# Nanobody swaps against a C-type lectin domain-containing protein from Eupercaria

Target sequence: MENGTMQTHHFVPFYCFSLTAVEVKKTWEGALEYCRETHTDLTTLQSDTEQLLTLSEIRHDHITGRVWIGLRFLGDHWLWVNGDPMVYENWRQGDQEHQCPLRKRCGALTKEGHWENWDCGEELHFISLAMRTV

Starting nanobody, numbered sequentially along the chain: QVQLQESGGGLVQAGGSLRLSCAASGNTSSIKVMGWYRQAPGKEREFVAGIIIDGGTFYADSVKGRFTISRDNAKNTVYLQMNSLKPEDTAVYYCAVILRLGGSPYDYKMYWGQGTQVTVSS

The two are predicted to dock like this:
Amino acid sequence: MENGTMQTHHFVPFYCFSLTAVEVKKTWEGALEYCRETHTDLTTLQSDTEQLLTLSEIRHDHITGRVWIGLRFLGDHWLWVNGDPMVYENWRQGDQEHQCPLRKRCGALTKEGHWENWDCGEELHFISLAMRTV
Amino acid sequence: QVQLQESGGGLVQAGGSLRLSCAASGNTSSIKVMGWYRQAPGKEREFVAGIIIDGGTFYADSVKGRFTISRDNAKNTVYLQMNSLKPEDTAVYYCAVILRLGGSPYDYKMYWGQGTQVTVSS
């Protein structure tokens, strides 16, 4: 079946998913709908390595600005919309707005790699995460 | 297969500098990222710095302003210039490359070097 999936004791980890920078611009909600209509989701970021992989997909000429990721403030906390745990953070250093956001409430990723609280109604490119199916 | 050969580690006093090198050989055409990770005794391996092919650099916050990653495109060699070293930088430093693979189910594959020891004495 799957060969080379990530295992705890070998030096060559594999990632069983695909990251795609989607080249159409959508509002945050529009981006989420787009991903889910194709059985994907807005991406999550669980480590510096995943952050680096995501940056590798957006740092080229046709993506000129920040992109949507699956980060949303709902209730009283930020969460990954796909249900992944909040075990990694990369907010811009010195940014305190994200701790108690009065407006905006959607997460975007800059080309420098920082997360920003951003206006959910703006149309941005976005990163989809596709999980491999068996 | 990709093979990684690291060099440049050693013992240095706090405030000093070291330059690490890592040469990649073998099937290098699919390399998308080259970078450095480190592992201190009793701690998990952590990211240090990466260079994205044609996409610039990315640094862990703990090393920004002190470390510089660079690449010699012709030789598939990545360098880590480490300045203003602190005892907390003591670790085994691992070169890593990430390949973007085609085909399901594998999209990325990561290769590691054997590591080089950096010891920063106070």

Every structure here is computed, and the effect of each swap is inferred from those predictions rather than measured.

## Round 1: Y106F/Y108N

Incorporating Y106F/Y108N in CDR3 is predicted to reduce affinity sharply. Binder Y108 makes a backbone hydrogen bond with target Y15, packs against Y15, L19 and L53, and hydrogen-bonds to E57; asparagine only grazes Y15 and E57. The pose shifts, and the ring at binder 106 moves from target F14 and C16 to F17 and S18. Losing Y108 is the likelier cause, though the pair cannot be separated. The starting design remains the parent sequence.

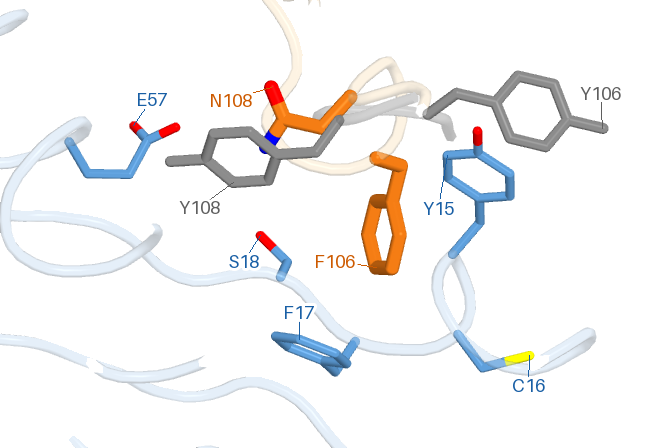
Y106F/Y108N near target Y15, F17 and E57, with the old binder laid onto the new pose, old side chains gray, new ones orange and target residues blue. Throughout, dashed lines are the polar contacts of just the one model drawn; the text follows the consensus of the predictions, so the two can differ.

## Round 2: K32E/V33I

The binder with K32E/V33I in CDR1 is expected to match the parent sequence. Binder K32 rests against target S56, whereas glutamate hydrogen-bonds to S56 and H60. Isoleucine at 33 keeps valine's contact with target L52 and adds L53. However, the pose shifts and binder G55 loses its backbone hydrogen bond to target R59, so gains and losses may cancel. Neither swap is kept.

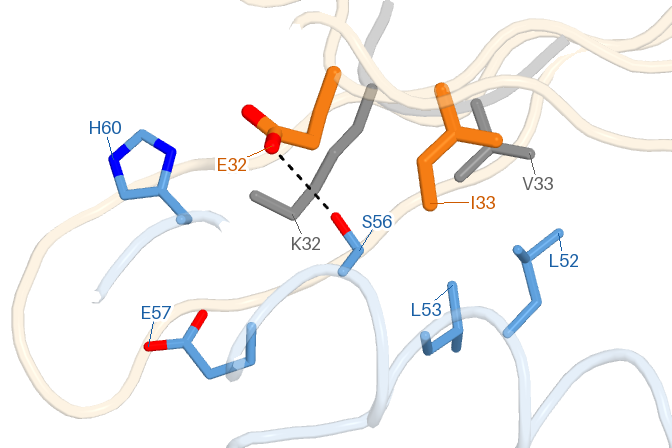
K32E/V33I beside target L52, L53, S56 and H60.

## Round 3: G56V/D107I

What G56V/D107I does to predicted binding is strengthen it. In CDR2, glycine hardly reaches target R59, while valine packs against it, and binder D54 gains a salt bridge to that arginine. In CDR3, isoleucine gives up aspartate's contact with target S18 and only brushes F17, but neighboring Y108 now packs on F17 and pairs with its backbone. Either region could supply the gain. Both swaps enter the parent sequence.

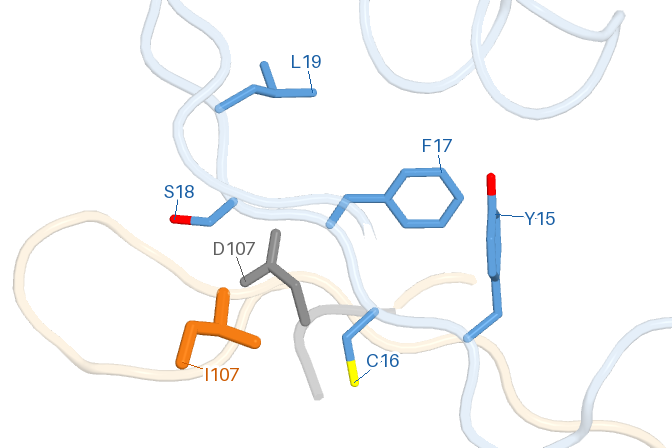
D107I alongside target C16, F17 and S18.

## Round 4: I52L/V56F

With I52L/V56F, the modelled affinity rises. Leucine at binder 52 keeps isoleucine's contacts with target L52 and S56 and adds L55. Phenylalanine at 56 extends beyond target R59 to L52, L55 and E112. Covering more of these helical leucines plausibly buries more nonpolar surface, outweighing the loss of binder Y108's backbone bond to target F17. Both swaps are carried forward.

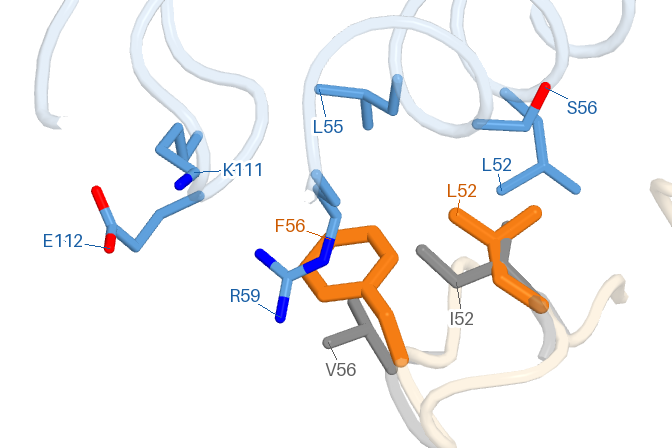
I52L/V56F with target L52, L55, S56, R59 and E112.

## Round 5: Y106A

Computationally, the binder carrying Y106A binds comparably to the parent sequence. The tyrosine lies against target S18 and hydrogen-bonds to the backbone of L19. Alanine bonds to both through its own backbone, which suggests the ring is dispensable. Binder K32 also loses its salt bridge to target E57 without a net penalty. The parent sequence keeps Y106.

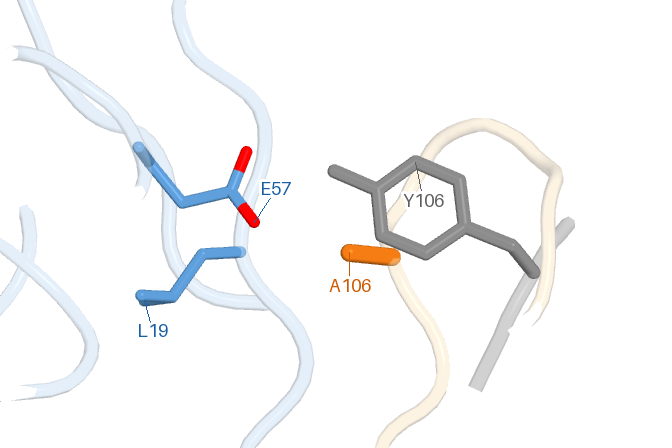
Y106A near target L19 and E57, with the old binder laid onto the new pose.

## Round 6: G50I/Y106D

Incorporating G50I/Y106D is expected to reduce affinity greatly. The complex cannot be placed reliably, so there are no new contacts to read. Binder G50, in CDR2, lies just within reach of target L52, where isoleucine might not fit. Since alanine is tolerated at 106, crowding at 50 or the new negative charge seems likelier than loss of the ring. The pair is dropped.

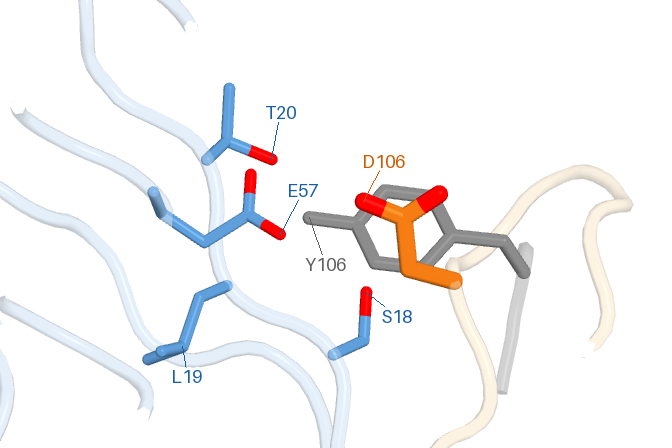
Y106D with target S18, L19, T20 and E57.

## Round 7: K32Y

The binder with K32Y is predicted to underperform the parent sequence by a wide margin. Lysine touches target S56 and forms a salt bridge with E57. Tyrosine packs against S56, E57 and H60 and hydrogen-bonds to the first two. Meanwhile, binder V33 loses target L53 and binder F56 loses target L52. The bulky ring may gain its own contacts at the expense of the hydrophobic patch, so K32 stays.

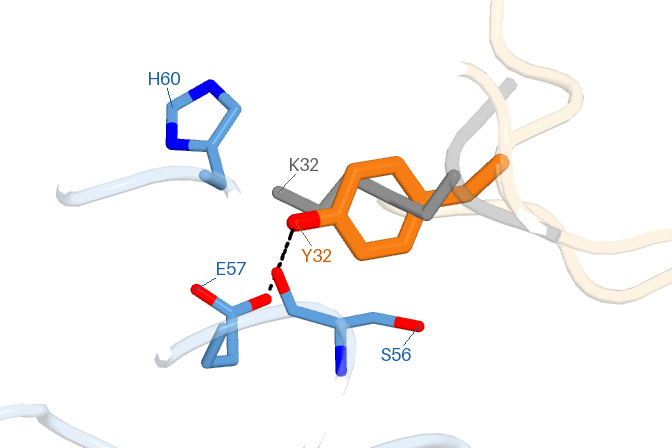
K32Y beside target S56, E57 and H60.

## Round 8: K109R

K109R leaves predicted binding essentially as it is. The CDR3 lysine leans on target F14, while arginine keeps the charge but finds no stable partner. That contact apparently contributes little, and the parent sequence is unchanged.

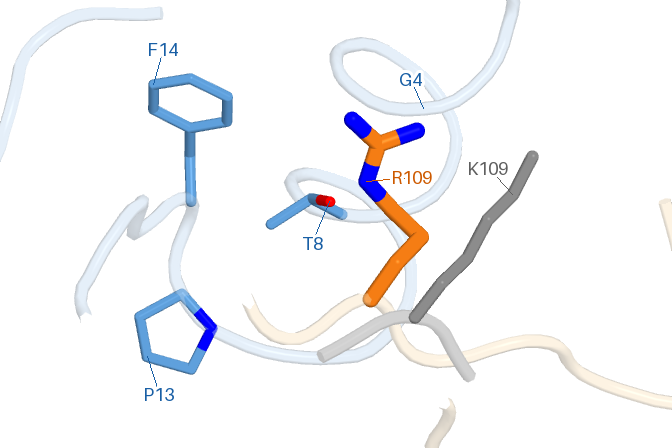
K109R near target P13 and F14.

## Round 9: F58L

With F58L, the computed affinity rises. This CDR2 phenylalanine packs against target D48, Q51 and L52; leucine keeps D48 and L52 and releases Q51. Elsewhere, binder Y108 regains its backbone bond with target F17, and binder M110 reaches target T49. A smaller hydrophobic side chain may let the whole nanobody seat better, so that CDR3 benefits too. F58L joins the parent sequence.

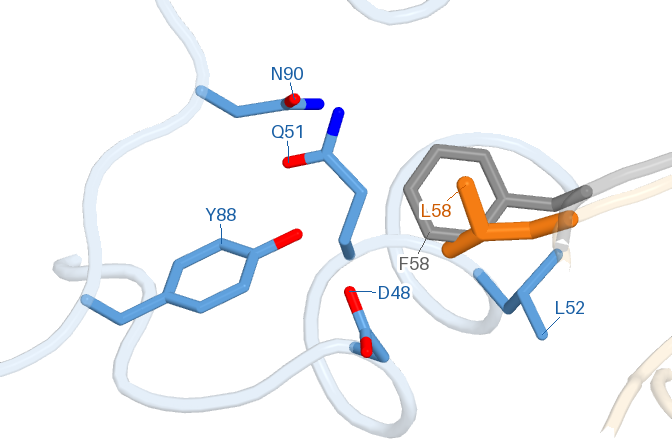
F58L with target D48, Q51 and L52.

## Round 10: Y108R

In the computed complex, the binder carrying Y108R binds less favorably than the parent sequence. Tyrosine pairs with the backbone of target F17, packs against F17, L19, L53 and E57, and hydrogen-bonds to E57. Arginine keeps L53 and makes a salt bridge to E57 but loses the strand contacts, while binder K32 loses its own bridge to E57. Together with round 1, this suggests that the site favors a broad ring spanning strand and helix. Y108 stays.

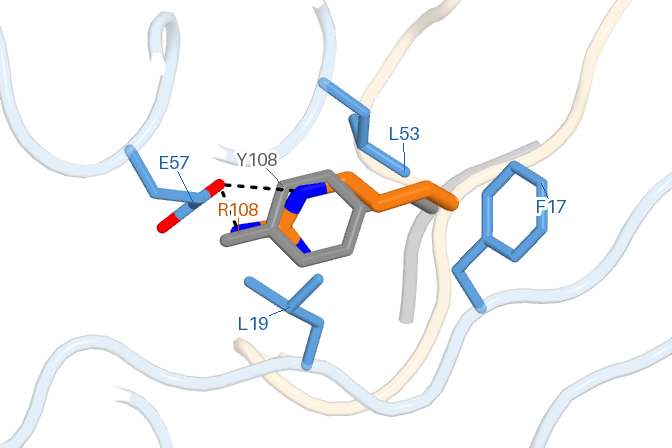
Y108R among target F17, L19, L53 and E57.

## Round 11: D54S/I98L

Incorporating D54S/I98L is predicted to cut affinity steeply. Serine in CDR2 cannot replace aspartate's salt bridge to target R59. In CDR3, leucine leaves isoleucine's place against target L53 and only skims T49, and binder Y108 loses its hold on target L19 and the F17 backbone. Either the lost charge or the changed branching could be responsible. Neither swap is retained.

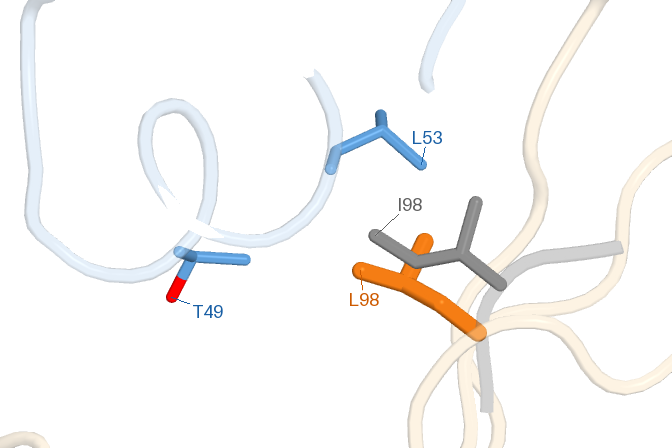
I98L near target T49 and L53.

## Round 12: R100N

The binder with R100N is modelled to match the parent sequence. The CDR3 arginine forms a salt bridge with target E57, whereas asparagine makes no lasting contact. Binder W112 gains a hydrogen bond to the backbone of target P13, which may compensate, or the bridge may simply add little. R100 remains.

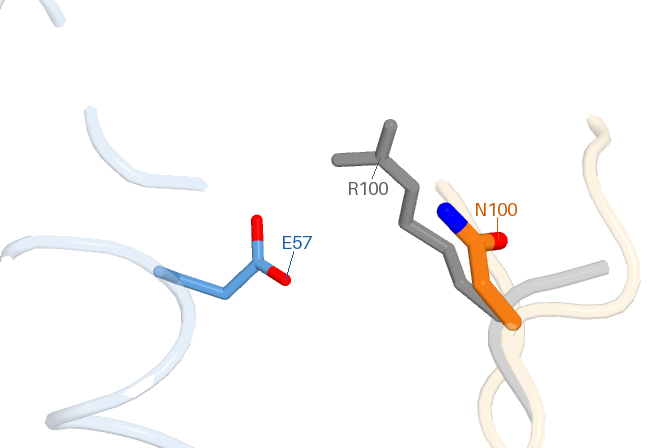
R100N and target E57.

## Round 13: F56Y

F56Y leaves the expected binding about where it is. Tyrosine preserves phenylalanine's packing against target L52, L55, R59 and E112, and its hydroxyl adds a hydrogen bond to the E112 backbone. The shared ring appears to do the work, perhaps because the new bond merely replaces one to water. The parent sequence keeps F56.

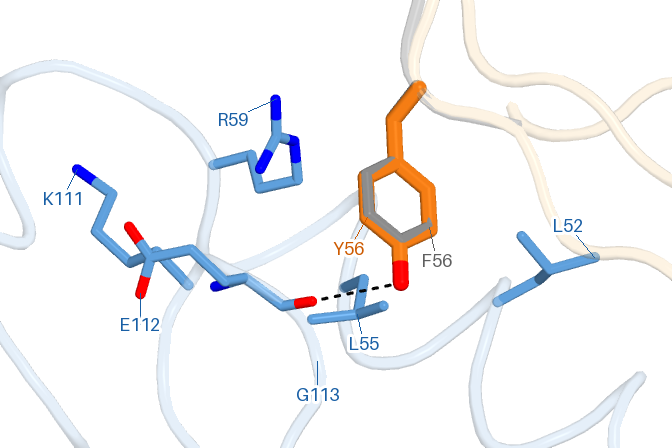
F56Y against target L52, L55, R59 and E112.

## Round 14: L52V/F56T

With L52V/F56T, the predicted affinity falls a long way. Valine at binder 52 still touches target L52 and S56 but no longer reaches L55. Threonine at 56 packs on and hydrogen-bonds to target R59, yet gives up L52, L55 and E112. Shrinking both side chains probably uncovers the nonpolar patch filled in round 4. The pair is discarded.

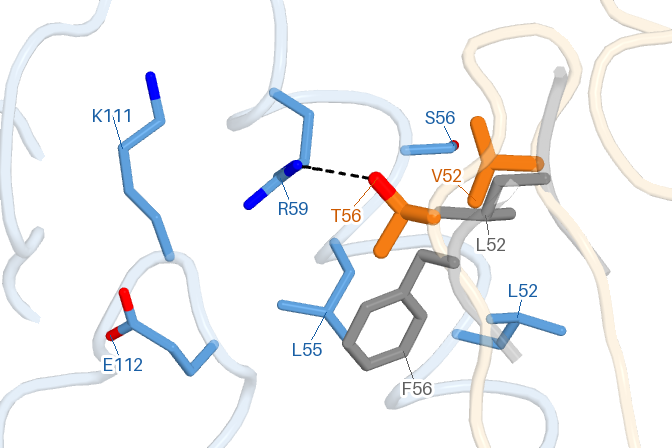
L52V/F56T with target L52, L55, S56, R59 and E112.

## Round 15: V33S

Computationally, the binder carrying V33S binds less well than the parent sequence. Valine touches target L52 and L53, while serine reaches only L52. Binder F47 also loses target L52, and binder Y108 loses its backbone bond to target F17. A small polar group seems a poor partner for these leucines, consistent with nonpolar isoleucine being tolerated alongside K32E. V33 stays.

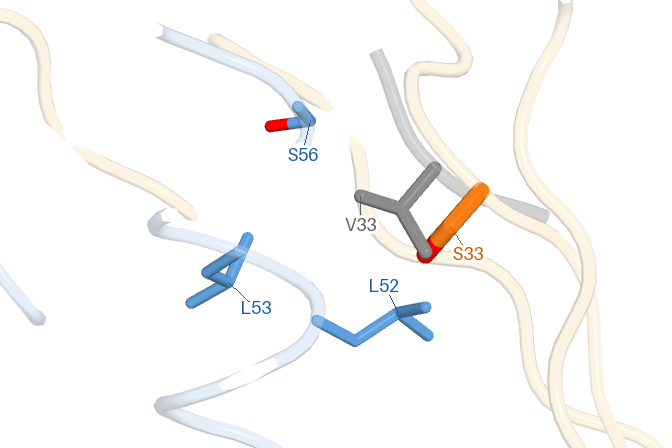
V33S beside target L52, L53 and S56.

## Round 16: F56L

Incorporating F56L is expected to reduce affinity. Leucine holds target L55 and R59 but misses L52 and E112, both of which phenylalanine reaches. The pose shifts, and binder Y106 and Y108 lose their backbone bonds to target S18 and F17. Because tyrosine is tolerated here, the position seems to need an aromatic ring's reach as well as hydrophobicity. F56 is retained.

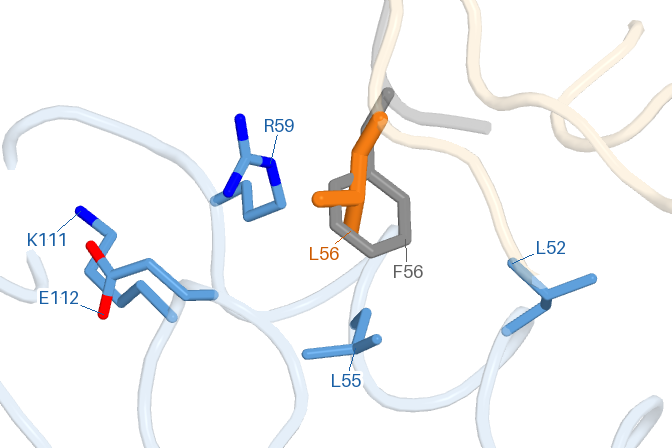
F56L with target L52, L55, R59 and E112.

## Round 17: L52W

The binder with L52W is predicted to fall far below the parent sequence. Tryptophan keeps leucine's contacts with target L52 and S56 and adds a hydrogen bond to S56, but loses L55. As the pose shifts, binder F56 leaves target L52, and binder K32 leaves S56 and E57. The indole is probably too large for this space, so leucine stays.

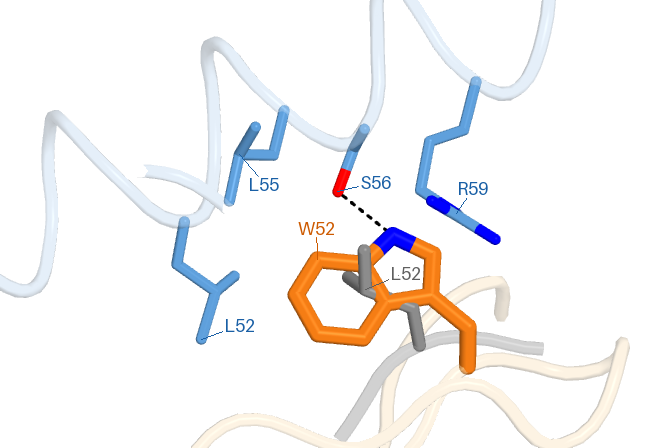
L52W against target L52, L55, S56 and R59.

## Round 18: I98N/P105I

What I98N/P105I does to modelled binding is weaken it. Asparagine still contacts target L53, but offers it a polar amide in place of isoleucine's hydrocarbon. Binder P105 only grazes target S18, L19, T20 and A130, and its replacement grazes S18 alone. The contacts change too little to explain the result; poorer nonpolar matching or a looser CDR3 without proline could each contribute. The pair is not kept.

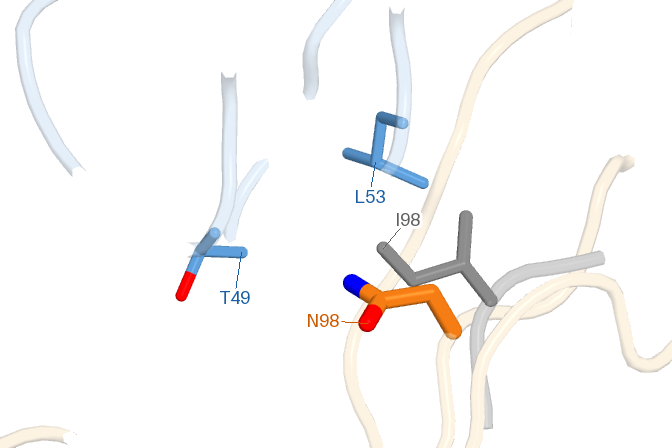
I98N near target T49 and L53.

## What the target wants from a binder

The best design is the parent sequence from round 9, which differs from the start by I52L/G56F/F58L/D107I. It has a confidently modelled interface and is predicted to bind far better than the starting nanobody.

Final sequence: QVQLQESGGGLVQAGGSLRLSCAASGNTSSIKVMGWYRQAPGKEREFVAGILIDGFTLYADSVKGRFTISRDNAKNTVYLQMNSLKPEDTAVYYCAVILRLGGSPYIYKMYWGQGTQVTVSS

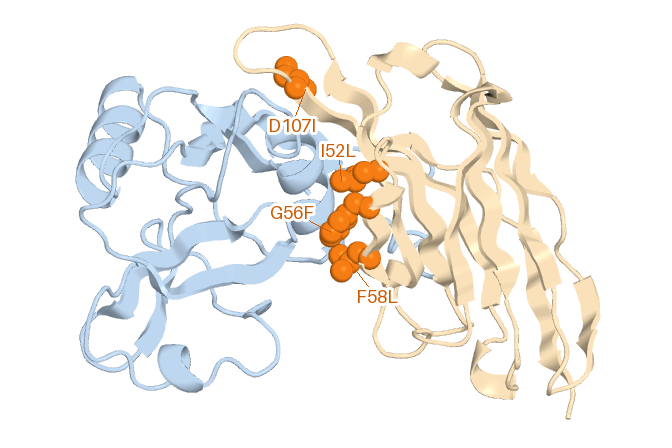
The final complex, with the target pale blue, the binder pale orange and side chains that differ from the start as orange spheres.

The predictions favor well-fitted nonpolar cover for the target helix bearing L52, L53 and L55. On the binder, that means leucine at 52 and 58, phenylalanine or tyrosine at 56, and a small branched hydrophobe at 33, supported by framework F47. Isoleucine at 98 and the D54 salt bridge to target R59 look worth preserving, although both are only ever replaced in paired swaps.

They also favor tyrosine at binder 108, which links that helix to the neighboring target strand through ring packing, a hydrogen bond to E57 and backbone pairing with F17. Binder positions 100, 106 and 109 are more forgiving, each accepting a swap with little predicted change.

The models disfavor bulky rings at binder 32 and 52, serine at 33, nonaromatic residues at 56 and 108, and the G50I/Y106D pair. Above all, they disfavor adding a hydrogen bond or salt bridge at the cost of packing against the target's leucines.